# Antibody Fv designs against a Eubacteriales cupin

The target was a cupin domain-containing protein from Eubacteriales.

Target sequence (unprefixed residues): MEKVYRFNQSEKKLVEKILDDDVAMINHMILNQEDALPEHDSNSNVYLIVVRGAISAQLGDNPAKRYEEGSIINIPGKIKMNISNVDSDQAEFFVVKAPSPRLYK

Starting Fv (heavy chain H:, light chain L:, each numbered sequentially): VH: EVQLVESGAEVKKPGSSVKVSCMASGGTEEIYSDSWVRQAPGQGLEWMGGIFEIFRYENYAQKFQGRVTITADASTSTVYMELSSLRSEDTAVYYCARATIGFGKLPGPYGLHVWGQGTTVTVSS VL: QSALTQPASLSGSPGQSITISCSGSSSDIGDYDYVSWYQQHPGKAPKLIIYDVSNRRSGVSDRLSGSKSGTTASLTISGLQAEDEADYYCSSSDSSSYHVFGGGTKLTVL

In silico complex, binder last:
């Protein structure tokens, strides 16, 4: 049967884990202008879903690129990620890791 | 105010493993990383590794790569450090410490501003 | 990997100023402002006193100050007092929260 998860519909900056099970992990992020997440490697296959504003992502050794709302970015596992909001008032995005990092090799 | 309380002292034989726990209480930090830092008798501080629980991301000092595993249990607000293949030179006080990552214009500060009381691990035959 | 170099010991008289140096590489110190300083009294856990090169932690005396020039960070203690006698460690970190500590400086107040 279905399980229902809810994410916070905040107007303020936010970092929250929505779910973390054997199938997937989903985080929800709202970054103010010039906010950045700590650098880290992707620990699974990632779909990054930009729903408001824009993010800048520097992936692996590539130059940083800007991704606007409506973008879904697929990032393979074991890629260094630097994700920030350079120029939007707020950037809202979801980070989906599938398969779950619990099971990714 | 976040407080970190570590598990009790351990006496271990060479070749065995030890698992130290660090329980957090108080405080409501948005992003944080927890680190393990050890100090052998009369020696300096040595960073072993750390974990960002929100990302399930661990980072380890090269010296300990392959022997140390850091894990977290968010439901109990507890971080663990397991060190395997113990030797006498692993005799030390093991501290857990927390950095609050104020995700503003730069991720940071990365200073370890909360420390556990330390766990003495003695490795002897 | 990179190591941070501190003098092993320093001493000073009450009322003097002393400076503890912390030298590293560009990747450890020069390019980033993630330098921290810790004070450790005997038998106690380390205590963060300075973060981001020069920011004092709340409750830390304004006699303690931090700075950086090139690849050298410095901790200065003015008006030296008996309670300043402790071990001092610098550290650097990067944006991924990887840390490295200096070897520590034993400060004696005579």

All structures and binding effects here were computed, not measured.

## CDR-H2 and CDR-H3 around K17, E34 and P38

The first mutant was H:E53Q+H:I101W. In CDR-H2, H:E53 had a salt bridge and a backbone hydrogen bond with K17, while H:I101 in CDR-H3 grazed P38. The result was a much looser predicted binder than the starting design, the first incumbent. No reliable pose emerged; lost charge pairing or tryptophan's bulk could have been responsible.

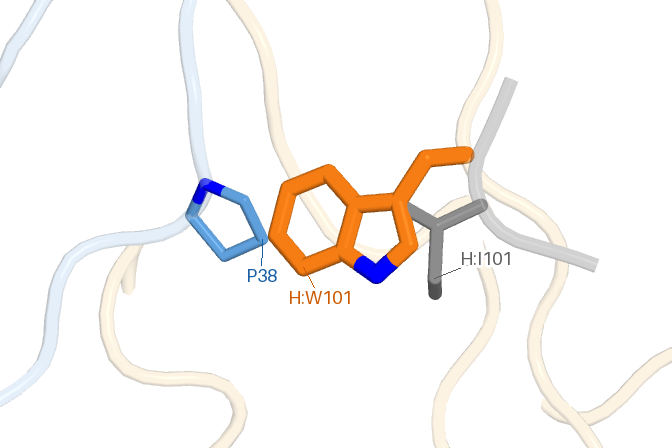
H:I101W beside P38, with the old side chain gray, the new one orange and target residues blue. These views use one predicted model apiece and draw its polar contacts as dashes; the text follows the consensus of the predictions, so the two can differ.

H:F52L+H:E53R replaced a light touch on P38 and the acidic partner of K17. With these swaps, the predicted verdict was severe impairment. The mutant could not be placed confidently, and arginine may have repelled K17.

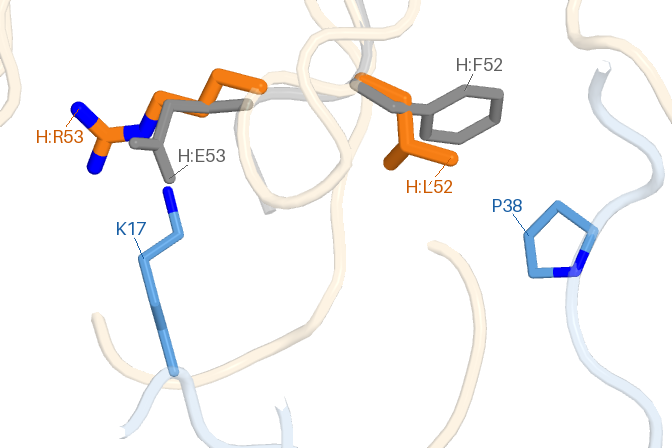
H:F52L+H:E53R overlaid on the earlier pose, with K17 and P38.

H:G104D+H:K105I changed a glycine bonded backbone to backbone with A36 and a lysine paired with E34. Relative to the incumbent, it was predicted to bind far worse. Its pose was uncertain. Adding an acid and removing a base plausibly suited the acidic E34–D35 stretch poorly.

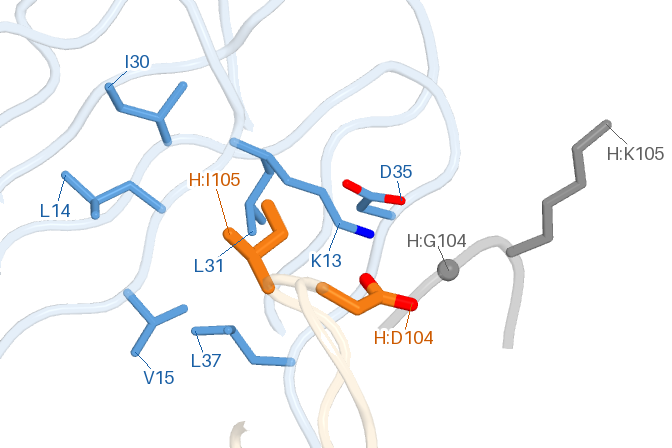
H:G104D+H:K105I overlaid on the earlier pose, near K13, L31, D35 and L37.

## CDR-L3 and its neighbors along P38–N43

In H:F55W+L:S95D, the old phenylalanine lay against P38 and H40, its backbone bonded to N43 and K97; the CDR-L3 serine rested on E39. The model gave a much looser binder than the incumbent. There was no dependable pose, but tryptophan may have been oversized, and aspartate may have repelled E39.

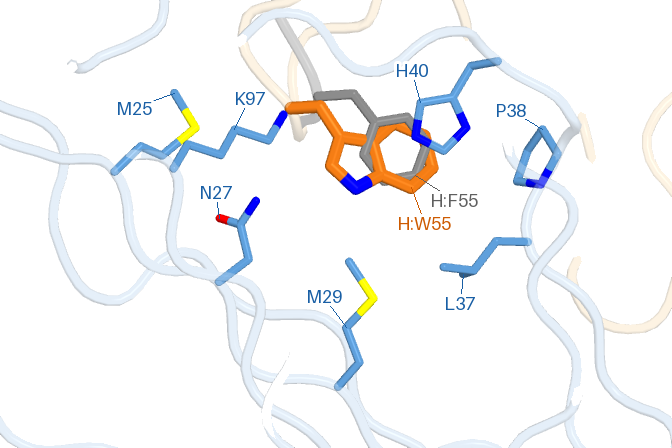
H:F55W among M29, L37, P38, H40 and K97.

H:L106K+L:S95R altered a CDR-H3 leucine with no lasting target contact and the serine on E39. The computed verdict was a large improvement, making this the incumbent. L:R95 formed salt bridges with E39 and D41 and touched H40 and K80, while H:Y57 gained a hydrogen bond to the D41 backbone. Charge pairing probably helped, though H:K106, still without steady contact, could also have contributed.

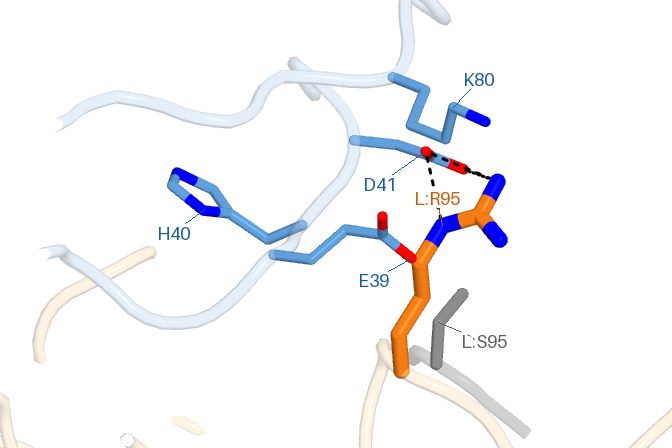
L:S95R with E39, H40, D41 and K80, the old binder overlaid on the new pose.

H:E30T+H:Y57L replaced a CDR-H1 glutamate brushing V15 and the tyrosine that touched N43 and bonded to D41. Relative to the incumbent, it was predicted to bind better, and both swaps were kept. H:T30 hydrogen-bonded to the V15 backbone, H:L57 retained only the N43 contact, and H:F52 settled onto P38. The new bond and packing may have offset the losses, which included H:Y110's bond to E39.

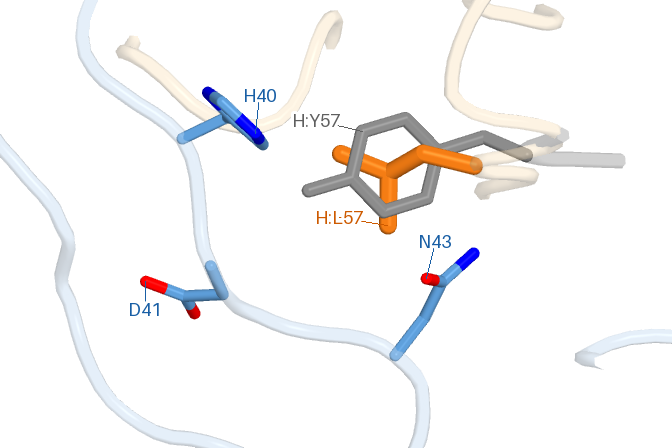
H:Y57L beside H40, D41 and N43.

## The V15 strand, A36 loop and D20 edge

H:I54H+H:F103V+H:K105T changed an isoleucine covering V15, E16, K17 and N27, a phenylalanine spanning K13, L14, V15, L31 and L37, and the partner of E34. This gave a far looser predicted binder than the incumbent. No trustworthy pose was found, perhaps because hydrophobic coverage and a charge pair were given up together.

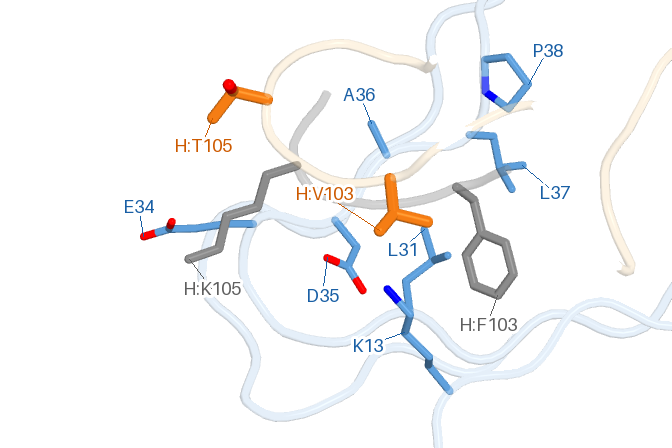
H:F103V+H:K105T overlaid on the earlier pose, near K13, L31, E34 and L37.

H:G104N+H:G108R replaced two CDR-H3 glycines, one bonded to A36 and one without regular target contact. The predicted verdict was heavy impairment. H:N104 kept the backbone bond, H:R108 found no steady partner, and H:F55 lost P38. These small changes did not explain so large a drop, though losing glycine's flexibility might have strained the loop.

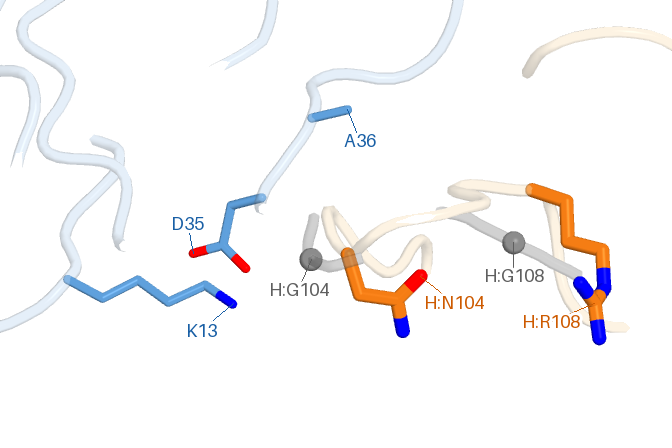
H:G104N+H:G108R near K13, D35 and A36.

H:R56H+H:G104N+L:R95Q involved that same A36-bonded glycine and two arginines. H:R56 paired with D20 and lay against P101 and the like-charged R102; L:R95 paired with E39 and D41. Relative to the incumbent, the mutant was expected to bind better, and all three swaps were carried forward. H:H56 kept P101 and R102, H:N104 kept A36, and L:Q95 packed on P38 and E39, bonding to the E39 backbone. H:F103 added M29 and P38.

Less repulsion from R102 and new packing may have outweighed the lost salt bridges. Asparagine was evidently tolerable at H:104, casting suspicion on H:G108R in the previous mutant.

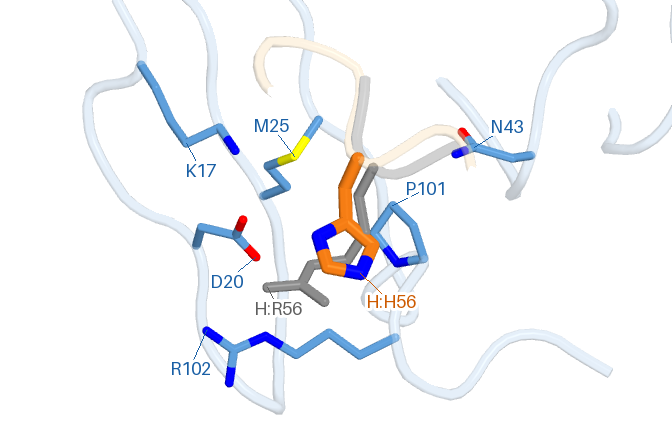
H:R56H among K17, D20, N43, P101 and R102.

## Side-chain shape from V15 to N43

H:I54V+H:N104F shortened the isoleucine over V15–K17 and N27 and replaced the asparagine bonded to A36. The modelled result was a much looser binder than the incumbent. H:V54 kept only its backbone bond to N27, and H:F104 merely skimmed E34–A36. Valine seemed too short, and the ring may have displaced CDR-H3.

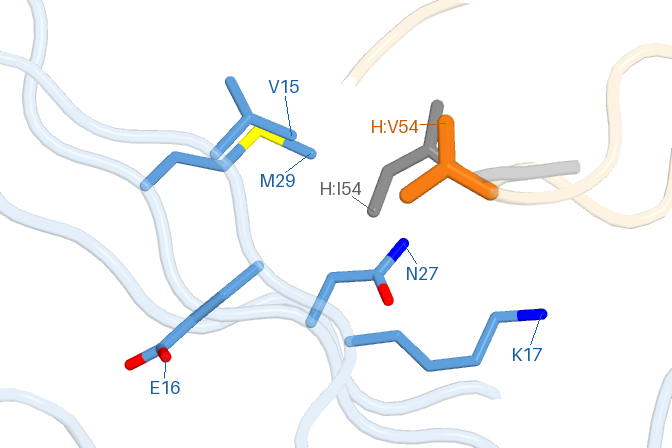
H:I54V against V15, E16, K17, N27 and M29.

H:N104D+H:P107R+L:Q95R changed the A36-bonded asparagine, a proline resting on A36 and P38, and the glutamine on P38 and E39. The computed verdict was a steep decline. L:R95 regained the E39 salt bridge, but neither new heavy-chain residue held a contact, and H:F103 lost its K13 backbone bond. One charge pair apparently could not compensate for a loosened CDR-H3.

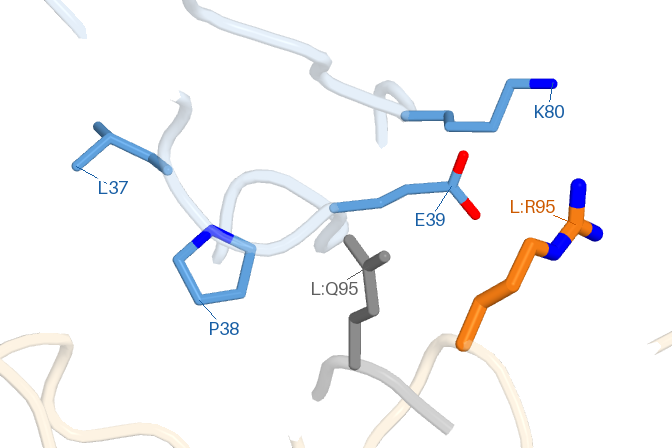
L:Q95R near L37, P38, E39 and K80.

H:L57Y+H:P107K replaced the leucine on H40 and N43 and the proline on A36 and P38. Relative to the incumbent, predicted binding was far worse. H:Y57 touched H40 and D41, H:K107 engaged nothing consistently, and H:F103 again lost its K13 bond. Proline's rigid ring may have been holding the loop in place.

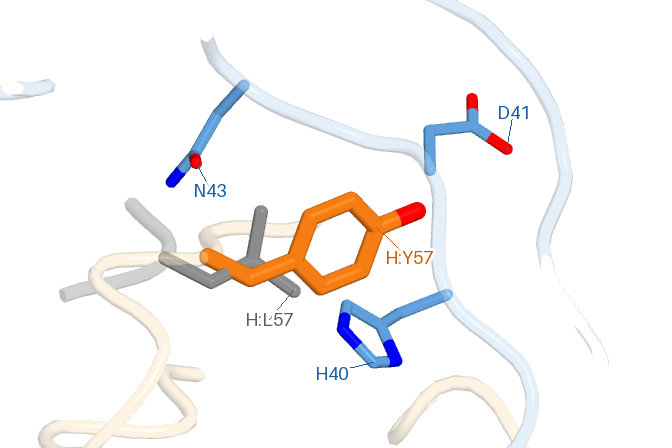
H:L57Y beside H40, D41 and N43.

H:I54L+H:F55W+H:P107I exchanged the hydrophobic residues on V15–K17 and N27, on P38 and H40, and on A36 and P38, respectively. The resulting binder was predicted to be much looser than the incumbent. H:L54 packed only on K17, H:W55 added M29 and L37 but lost the K97 bond, and H:I107 had no stable contact. Shape seemed to matter beyond hydrophobicity.

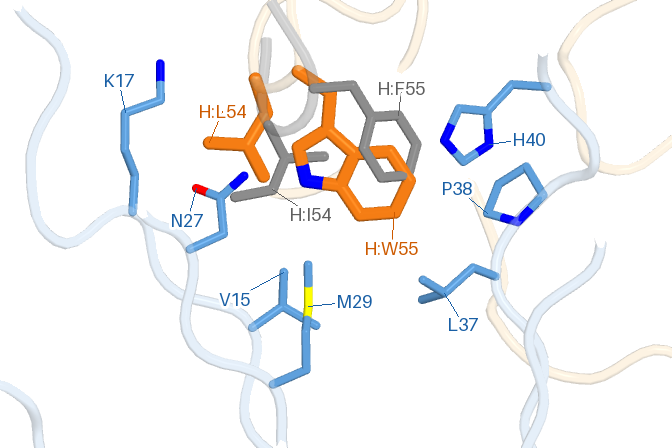
H:I54L+H:F55W among V15, K17, N27, M29, P38 and H40.

H:I31L+H:F55Y changed a CDR-H1 isoleucine on V15 and the phenylalanine on P38 and H40. The predicted verdict was impairment. H:L31 moved to P38, and H:Y55 bonded to the P38 backbone but lost K97, while the H:E53–K17 salt bridge disappeared. Accommodating the hydroxyl or the leucine may have shifted CDR-H2.

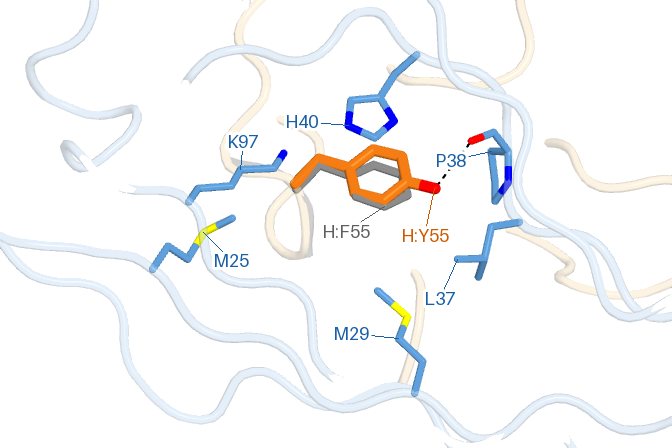
H:F55Y among M29, L37, P38, H40 and K97.

H:I54H+H:F55Y altered the adjacent CDR-H2 residues covering V15–K17, N27, P38 and H40. Relative to the incumbent, it was expected to bind far worse. With no convincing pose, one could only infer that more polar rings fitted these sites badly.

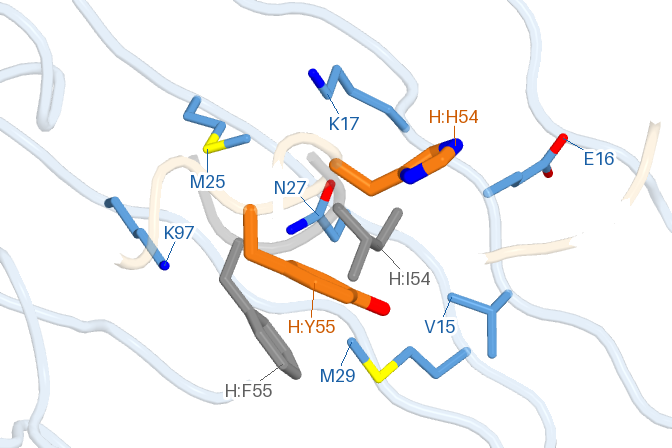
H:I54H+H:F55Y near V15, K17, N27, M29 and K97.

H:L57Y+H:K105P replaced the leucine on H40 and N43 and the lysine paired with E34. The computed result was a far looser binder than the incumbent. H:Y57 lay on D41 and N43, H:P105 scarcely reached E34–A36, and H:F103 lost its K13 bond. Proline removed the charge pair and may have distorted the loop.

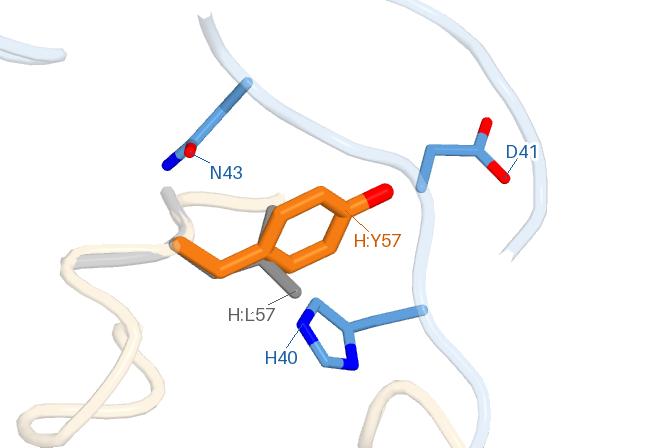
H:L57Y next to H40, D41 and N43.

## The resulting interface

The best design was H:E30T+H:R56H+H:Y57L+H:G104N+H:L106K+L:S95Q, predicted to bind far better than the start and modelled with a confident interface.

Final sequence: VH: EVQLVESGAEVKKPGSSVKVSCMASGGTETIYSDSWVRQAPGQGLEWMGGIFEIFHLENYAQKFQGRVTITADASTSTVYMELSSLRSEDTAVYYCARATIGFNKKPGPYGLHVWGQGTTVTVSS VL: QSALTQPASLSGSPGQSITISCSGSSSDIGDYDYVSWYQQHPGKAPKLIIYDVSNRRSGVSDRLSGSKSGTTASLTISGLQAEDEADYYCSSSDQSSYHVFGGGTKLTVL

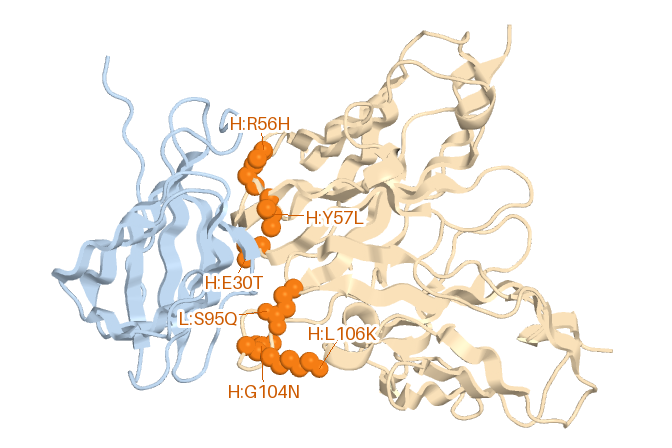
The whole final complex, with the target pale blue, the binder pale orange and side chains differing from the start as orange spheres.

## What the target favored

Every mutant combined swaps, so preferences at single positions remained inferences. The predictions favored a closely fitted hydrophobic core: isoleucine at H:54 across V15–K17 and N27, phenylalanine at H:55 on P38 and H40, phenylalanine at H:103 on V15, M29 and L37, and proline at H:107 on A36 and P38. Around it they favored an acid at H:53 for K17, a base at H:105 for E34, and glycine or asparagine at H:104 to preserve the A36 backbone bond.

The edges were more adaptable, with histidine at H:56 beside R102, leucine at H:57 on N43, and glutamine or arginine at L:95 against E39. The predictions argued against acids facing E34–D35 or E39, arginine at H:53 or H:108, and even conservative changes to the core.